# A helical minibinder against a TetR family regulator

Our starting design was a minibinder of 64 residues, with two of its three helices resting against the target, a TetR family transcriptional regulator from Lactobacillaceae. Every structure and binding effect I'll describe was computed, and none was measured.

The target sequence: MQVNTEDARTVRSKQALKDAALNFISHGQDFSIANLLEATEVSRGTFYRHYANKNALIRDVNQDLIQEILDQIDEQFPVARVINLVQERAAFYHQSLNMAINPSFYPELLRQLRQAAGYRLKQVTDPNVRRDLLYQGEVIMAGFWACLARWLTNNMELSQAKLLREFTEIFRISIGANSQTALIWFNFEPLP

The starting binder: GEERVVDLLDGLNRFFDALPRSPLYARAYALNERLARYYFAEGGSTESPEFREIARQIEEVLAS

The two are predicted to dock like this:
Amino acid sequence: MQVNTEDARTVRSKQALKDAALNFISHGQDFSIANLLEATEVSRGTFYRHYANKNALIRDVNQDLIQEILDQIDEQFPVARVINLVQERAAFYHQSLNMAINPSFYPELLRQLRQAAGYRLKQVTDPNVRRDLLYQGEVIMAGFWACLARWLTNNMELSQAKLLREFTEIFRISIGANSQTALIWFNFEPLP
Amino acid sequence: GEERVVDLLDGLNRFFDALPRSPLYARAYALNERLARYYFAEGGSTESPEFREIARQIEEVLAS
């Protein structure tokens, strides 16, 4: 039926554009809309029906990757699972966390993770403690992503388990007296 | 029709690639979003005075 074929083609065309953009970003390649159209055989008209500009496409791709992280959150930020996701997409994160080719990714990732942390920490009844934990979480998250960016630059020379242990030690030092309450949000359990 | 809209959007996107630090960048970006919204989101006509004014402003940016 023409409607079903057209719907499937529209989904495939949009996904083809997103896959191509992800590939360019992962290889550290700046790219034009013309480069995308050549790589995907998608028409100009089809591109502009989906996206007003290249940045709109990149934002859509970035949101998919952010959602992969958000989908791992079951009440807590799962540090070991996120390290594993980063390794599975190492080329993308290497480019995007170092802000060289994809500078909009990291600020938006942090913004969405702050929202998740804030929602989870609503159960902390003392508003002064909750505020302090949100500030501490800000520092810990910035440090976490900086450690991952460094790890990727060093070609992931540490195992995931070793990286987790190194970061867990940094976490313990950073949050001091509120460490038990901070585990409401952060989960440092190793992968099974 | 749609070909004219696509040509204008493509012209602006080539401008973004070629001159990312242009002092006109913010204006060009606003026009890009305005045209895409006008035509694709709102179903605006390419025969309207509003379209002609949007197109005129885009052509002015691309000519500079």
């Amino acid at each position: 039926m023409q409607v079903n074929t057209e719907d499937a083609r529209t989904v495939r065309s949009k996904q083809a554009l997103k896959d191509a953009a992800l590939n360019f970003i992962s290889h550290g390649q700046d790219f034009s809309i013309a480069n995308l159209l050549e790589a995907t055989e998608v028409s100009r008209g089809t591109f502009y029906r989906h996206y007003a500009n290249k940045n709109a496409l990149i934002r859509d791709v970035n949101q998919d990757l952010i959602q992969e992280i958000l989908d791992q959150i079951d009440e807590q930020f799962p540090v070991a699972r996120v390290i594993n996701l980063v390794q599975e997409r190492a080329a993308f994160y290497h480019q995007s966390l170092n802000m060289a080719i994809n500078p909009s990714f990291y600020p938006e990732l942090l913004r969405q993770l702050r929202q998740a942390a804030g929602y989870r920490l609503k159960q902390v009844t003392d508003p002064n403690v909750r505020r302090d934990l949100l500030y501490q979480g800000e520092v810990i998250m910035a440090g976490f992503w900086a450690c991952l960016a460094r790890w990727l630059t060093n070609n992931m020379e540490l195992s995931q388990a070793k990286l987790l242990r190194e970061f867990t030690e940094i976490f313990r030092i950073s949050i001091g007296a509120n460490s038990q309450t901070a585990l409401i949000w952060f989960n440092f359990e190793p992968l099974p | 029709g749609e070909e004219r809209v696509v040509d204008l959007l493509d012209g602006l996107n080539r401008f973004f690639d070629a001159l990312p630090r242009s002092p006109l960048y913010a204006r060009a970006y606003a026009l890009n979003e305005r045209l895409a919204r006008y035509y694709f989101a709102e179903g605006g006509s390419t025969e309207s005075p509003e379209f002609r004014e949007i197109a005129r402003q885009i052509e002015e940016v691309l000519a500079s």

On binder helix 1, Glu2 formed a salt bridge with target Arg49, while Asp7 and Asp10 paired with target Arg44. Binder Val6, Leu9 and Asp10, joined by Phe40 from helix 2, gathered around target Tyr48. Further along, binder Asn13, Tyr29, Asn32, Glu33 and Ala36 met the target loop carrying Ala52 and Asn53.

Each new design was built on the best so far, which I'll call the incumbent, and compared with it.

## Helix 1 and the target's Tyr48 and Arg49

We began with L9Y, at a binder leucine that lay against target Tyr48. In this model, the substitution appeared to leave the binder far worse at binding the target. No reliable pose emerged, so I can only infer that the leucine's space did not suit a longer, rigid, polar-tipped ring.

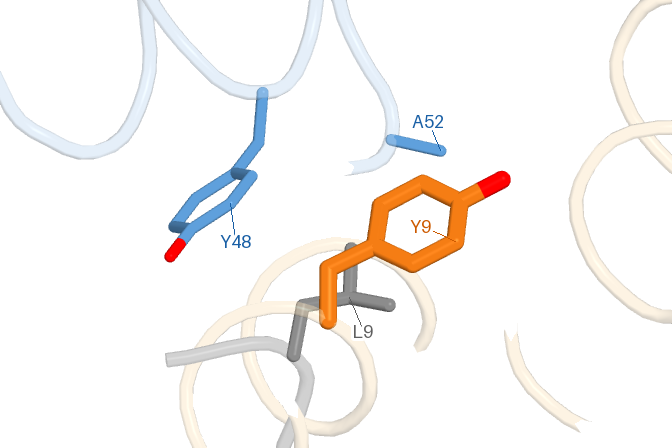
The L9Y substitution beside target Tyr48 and Ala52, with the old side chain in gray, the new one in orange and target residues in blue. These views use one predicted model apiece and draw its polar contacts as dashes; the text counts only contacts that most of the models share.

Next came E2D, which shortened the binder glutamate paired with target Arg49. I'd call it a predicted loser for binding, and the starting design stayed. The pose was uncertain, but aspartate keeps the charge and lacks one carbon, so perhaps reach mattered.

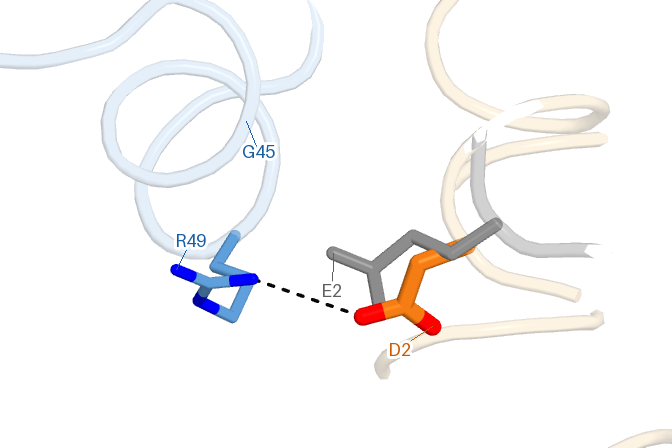
The E2D substitution near target Gly45 and Arg49.

The third design combined E2D with V6F and N13I. Besides Glu2's salt bridge, this involved binder Val6, nestled against target Arg44, Gly45 and Tyr48, and binder Asn13, which touched target Ile33 and Asn53 and hydrogen-bonded to the backbone of Ala52.

Carrying all three, the binder was expected to attach much less firmly, and it could not be placed with confidence. The drop exceeded that of E2D alone. Phenylalanine may have crowded the valine's site, and isoleucine's side chain cannot hydrogen-bond, but I can't separate those effects.

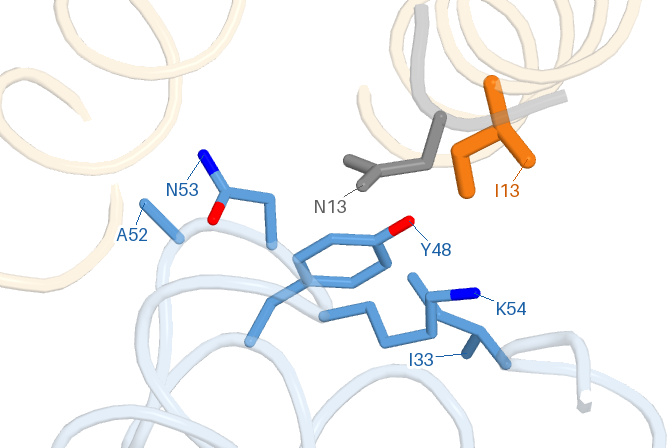
The N13I substitution among target Ile33, Tyr48, Ala52, Asn53 and Lys54.

Then E2R reversed the charge of the binder's partner for target Arg49. For binding, this was computed to be detrimental. The new arginine hydrogen-bonded to the backbone of target Gly45, but it also brought a positive charge close to Arg49. Taken with E2D, that suggested a preference for both the charge and the length of glutamate.

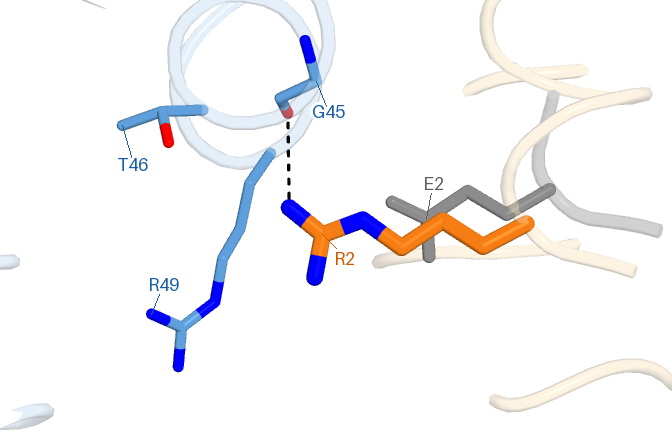
The E2R substitution with target Gly45, Thr46 and Arg49.

## The loop contacts and helix 3

The next design joined E2D to N13G and E33S. Binder Glu2 had paired with target Arg49, Asn13 had held the Ala52 backbone, and Glu33 had hydrogen-bonded to target Asn53. With these substitutions, the binder appeared in the prediction to bind less tightly, and no trustworthy pose came back. Glycine and serine both give up reach, but E2D alone had also set the binder back, so I can't say what they added.

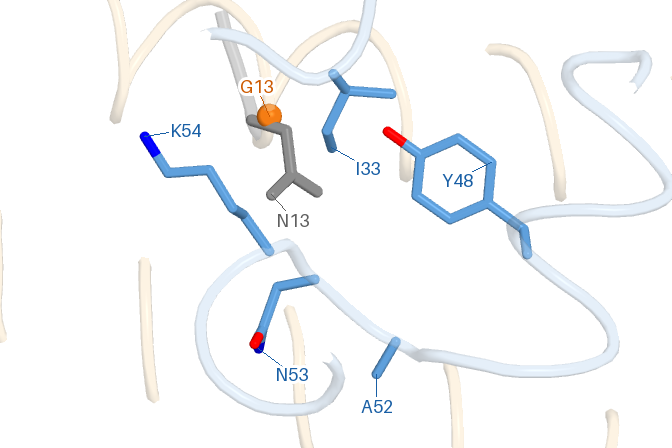
The N13G substitution near target Ile33, Tyr48, Ala52, Asn53 and Lys54.

P49A replaced a proline in binder helix 3 that had no steady contact with the target. In this model, it appeared to leave the binder far better at binding, and this design became the incumbent.

The alanine made no steady contact either, so the interface offered no explanation. Proline lacks a backbone amide hydrogen and restricts the chain, whereas alanine sits comfortably in helices. My inference is that the fold supporting the binding face became steadier.

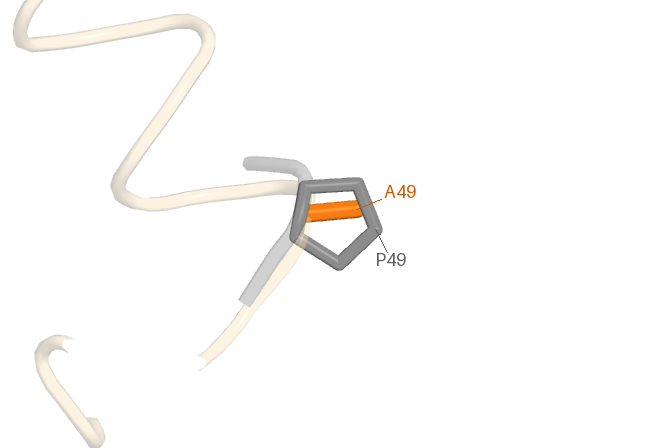
The P49A substitution, with no target residue near enough to draw.

## Around target Arg44, Tyr48 and Ala52

With Ala49 in place, we come to L9W, D10Y and N32Y. Binder Leu9 had leaned on target Tyr48. Asp10 had packed against Arg44 and Tyr48, with a salt bridge to the former and a hydrogen bond to the latter. Asn32 had touched target Ala52 and hydrogen-bonded to its backbone and to Asn53.

I'd call this trio a heavy loser for predicted binding. It gave no dependable pose. Three large rings could have overfilled the interface, and a negative charge was gone too, but no one substitution can take the blame.

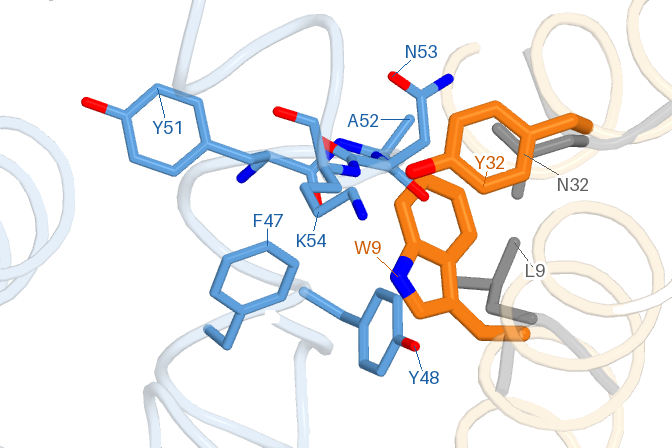
N32Y and L9W, laid onto the earlier design's pose, with target Phe47, Tyr48, Tyr51, Ala52, Asn53 and Lys54.

L9I swapped the leucine against target Tyr48 for its isomer. Carrying it, the binder was predicted to attach much less firmly, and its position was unresolved. Isoleucine is just as large and about as hydrophobic, but it branches nearer the backbone and favors helices less. Since tyrosine had also fared badly here, I suspect the site needed leucine's particular shape.

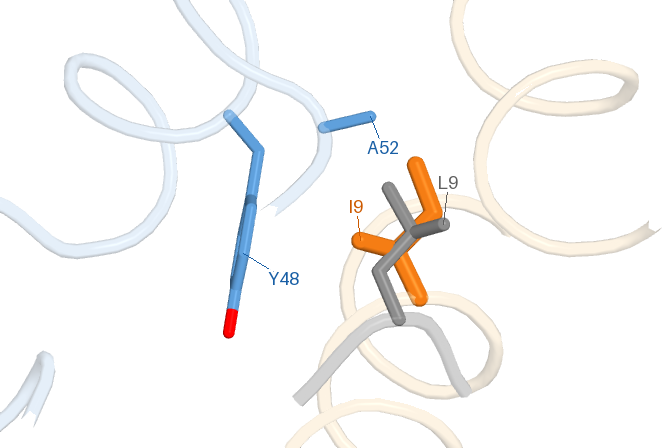
The L9I substitution beside target Tyr48 and Ala52.

Then came E2R, D10A and A26P. Binder Glu2 had paired with target Arg49, Asp10 had engaged Arg44 and Tyr48, and Ala26, in helix 2, had no steady target contact. For binding, the combination was computed to be severely detrimental, more so than E2R had been in the starting design. Without a convincing pose, I can only suggest causes: two acids facing arginines were gone, and proline may have disturbed the helix.

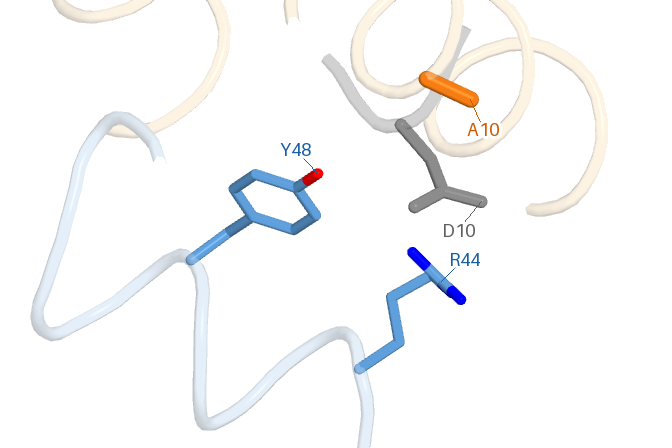
The D10A substitution facing target Arg44 and Tyr48.

## The binder's loop and helix 3

The next design carried L19H and R21G, in the loop after helix 1, and V61I, in helix 3. None of the original residues touched the target consistently. With these substitutions, the binder appeared to bind more tightly in the model, and this became the incumbent.

The new residues also stayed clear of the target, but elsewhere binder Glu33 gained a salt bridge with target Arg59. A change in the loop or in helix packing may have adjusted how helix 2 sat. That is an inference, and the credit belongs to the three as a group.

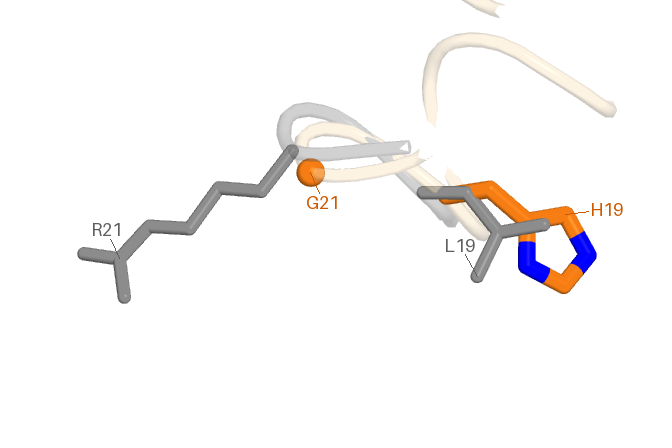
The L19H and R21G substitutions, with no target residue close enough to appear.

## Helix 2 and its neighbors on helix 1

On that incumbent, N32Y was tried alone, replacing the binder asparagine that hydrogen-bonded to target Asn53 and the Ala52 backbone. In this model, it appeared to leave the binder far worse at binding, with no settled pose. Asparagine's compact amide can donate and accept hydrogen bonds close to the helix. Tyrosine probably could not reproduce that geometry.

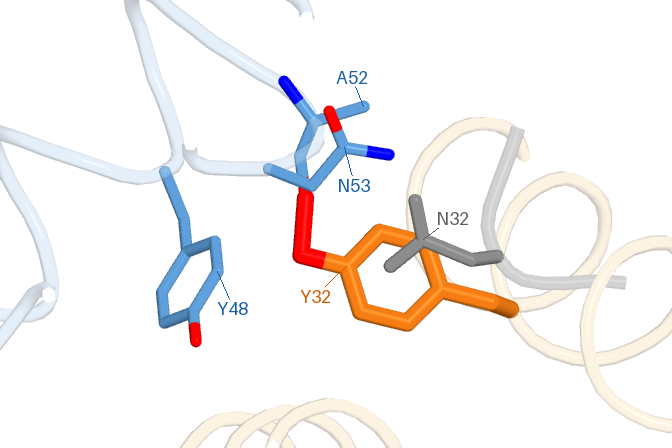
The N32Y substitution near target Tyr48, Ala52 and Asn53.

L9E, Y29Q and N32Q followed. Binder Leu9 had packed against target Tyr48, and Asn32 had held the target loop. Binder Tyr29 had rested on Asn53 and, in this incumbent, hydrogen-bonded to target Arg59.

I'd call the set a big loser for predicted binding. The pose was unreliable, and the causes were tangled. Glutamate put a charge at a hydrophobic contact, position 29 lost its ring, and glutamine at 32 may have been too long despite keeping the amide.

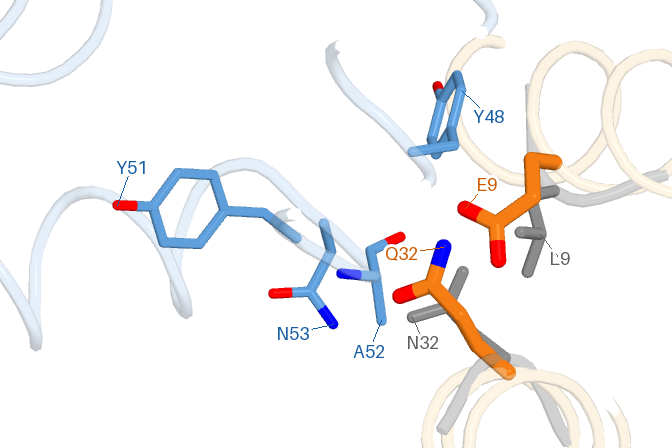
N32Q and L9E, placed on the earlier design's pose, with target Tyr48, Tyr51, Ala52 and Asn53.

Another design combined L9E, N32L and A63S, changing the same contacts with target Tyr48 and the loop, plus a binder alanine in helix 3 that had no steady partner. Carrying these, the binder was expected to attach far less firmly, and again it found no clear placement. Leucine is near asparagine in size but has no polar group, so lost hydrogen bonds may have contributed, as may the charge at position 9.

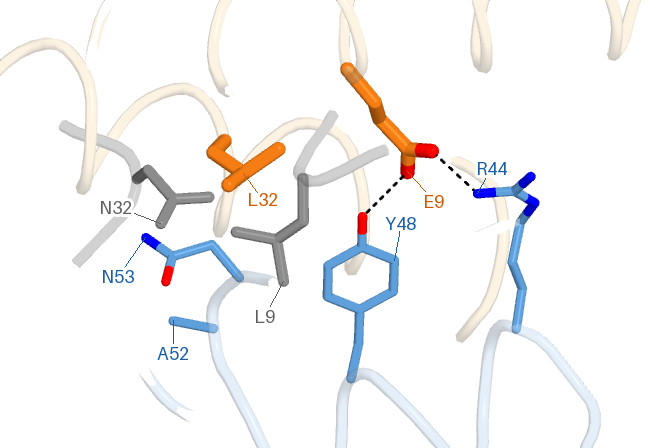
N32L and L9E with target Arg44, Tyr48, Ala52 and Asn53.

Then we had V6F, N13T and N32Q. Binder Val6 had fitted against target Arg44, Gly45 and Tyr48, while both asparagines had hydrogen-bonded to the Ala52 backbone. For binding, this was predicted to be strongly detrimental. No pose was firm enough to interpret. The ring may have been too bulky, or the replacement polar groups misplaced, and this design couldn't tell us which.

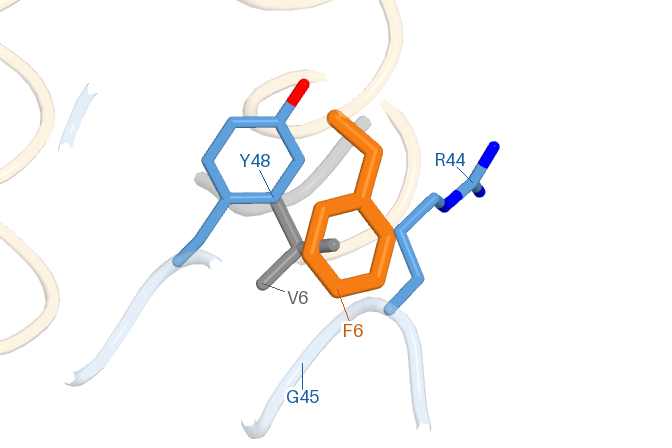
The V6F substitution against target Arg44, Gly45 and Tyr48.

F40W enlarged the binder ring lying against target Tyr48 and Arg49. With it, the binder appeared to bind about as tightly in the prediction, and the incumbent stayed. Tryptophan kept both contacts and added a hydrogen bond to the Tyr48 backbone. There seemed to be room for the larger ring, although the extra bond brought no evident gain.

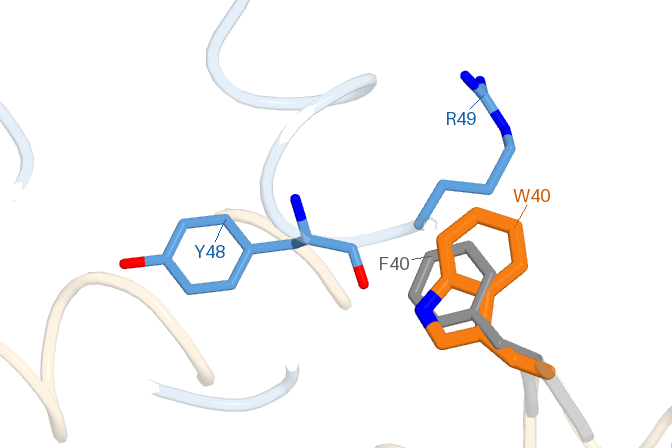
The F40W substitution beside target Tyr48 and Arg49.

## What this target asks of a binder

The best design overall carried P49A, L19H, R21G and V61I. Its predicted binding was far better than the start's, and its interface was modelled with confidence.

The final sequence: GEERVVDLLDGLNRFFDAHPGSPLYARAYALNERLARYYFAEGGSTESAEFREIARQIEEILAS

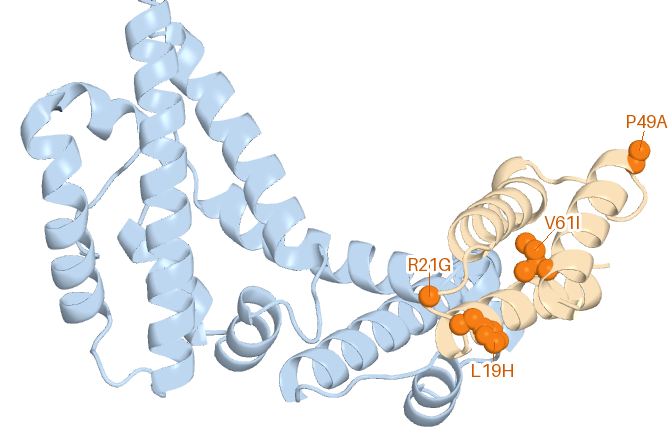
The final complex, with the target in pale blue, the binder in pale orange and the side chains that differ from the start as orange spheres.

The predictions favored leucine at binder position 9 against target Tyr48, glutamate at 2 opposite Arg49, and asparagine at 32 against Ala52 and Asn53. Either phenylalanine or tryptophan served at 40.

The other contacts were never changed singly, so their case is weaker. The favored design kept compact Val6 and Ala36 for packing, Asp7 and Asp10 facing target Arg44, Asn13 on the target loop, and Tyr29 and Glu33 reaching target Arg59. It also had binder Arg14 near target Arg44, a possible repulsion that went untested.

The predictions argued against shortening or reversing the acid at 2, reshaping the leucine at 9, and putting a ring at 32. They favored keeping that binding face intact and refining the scaffold behind it, with alanine rather than proline at binder position 49.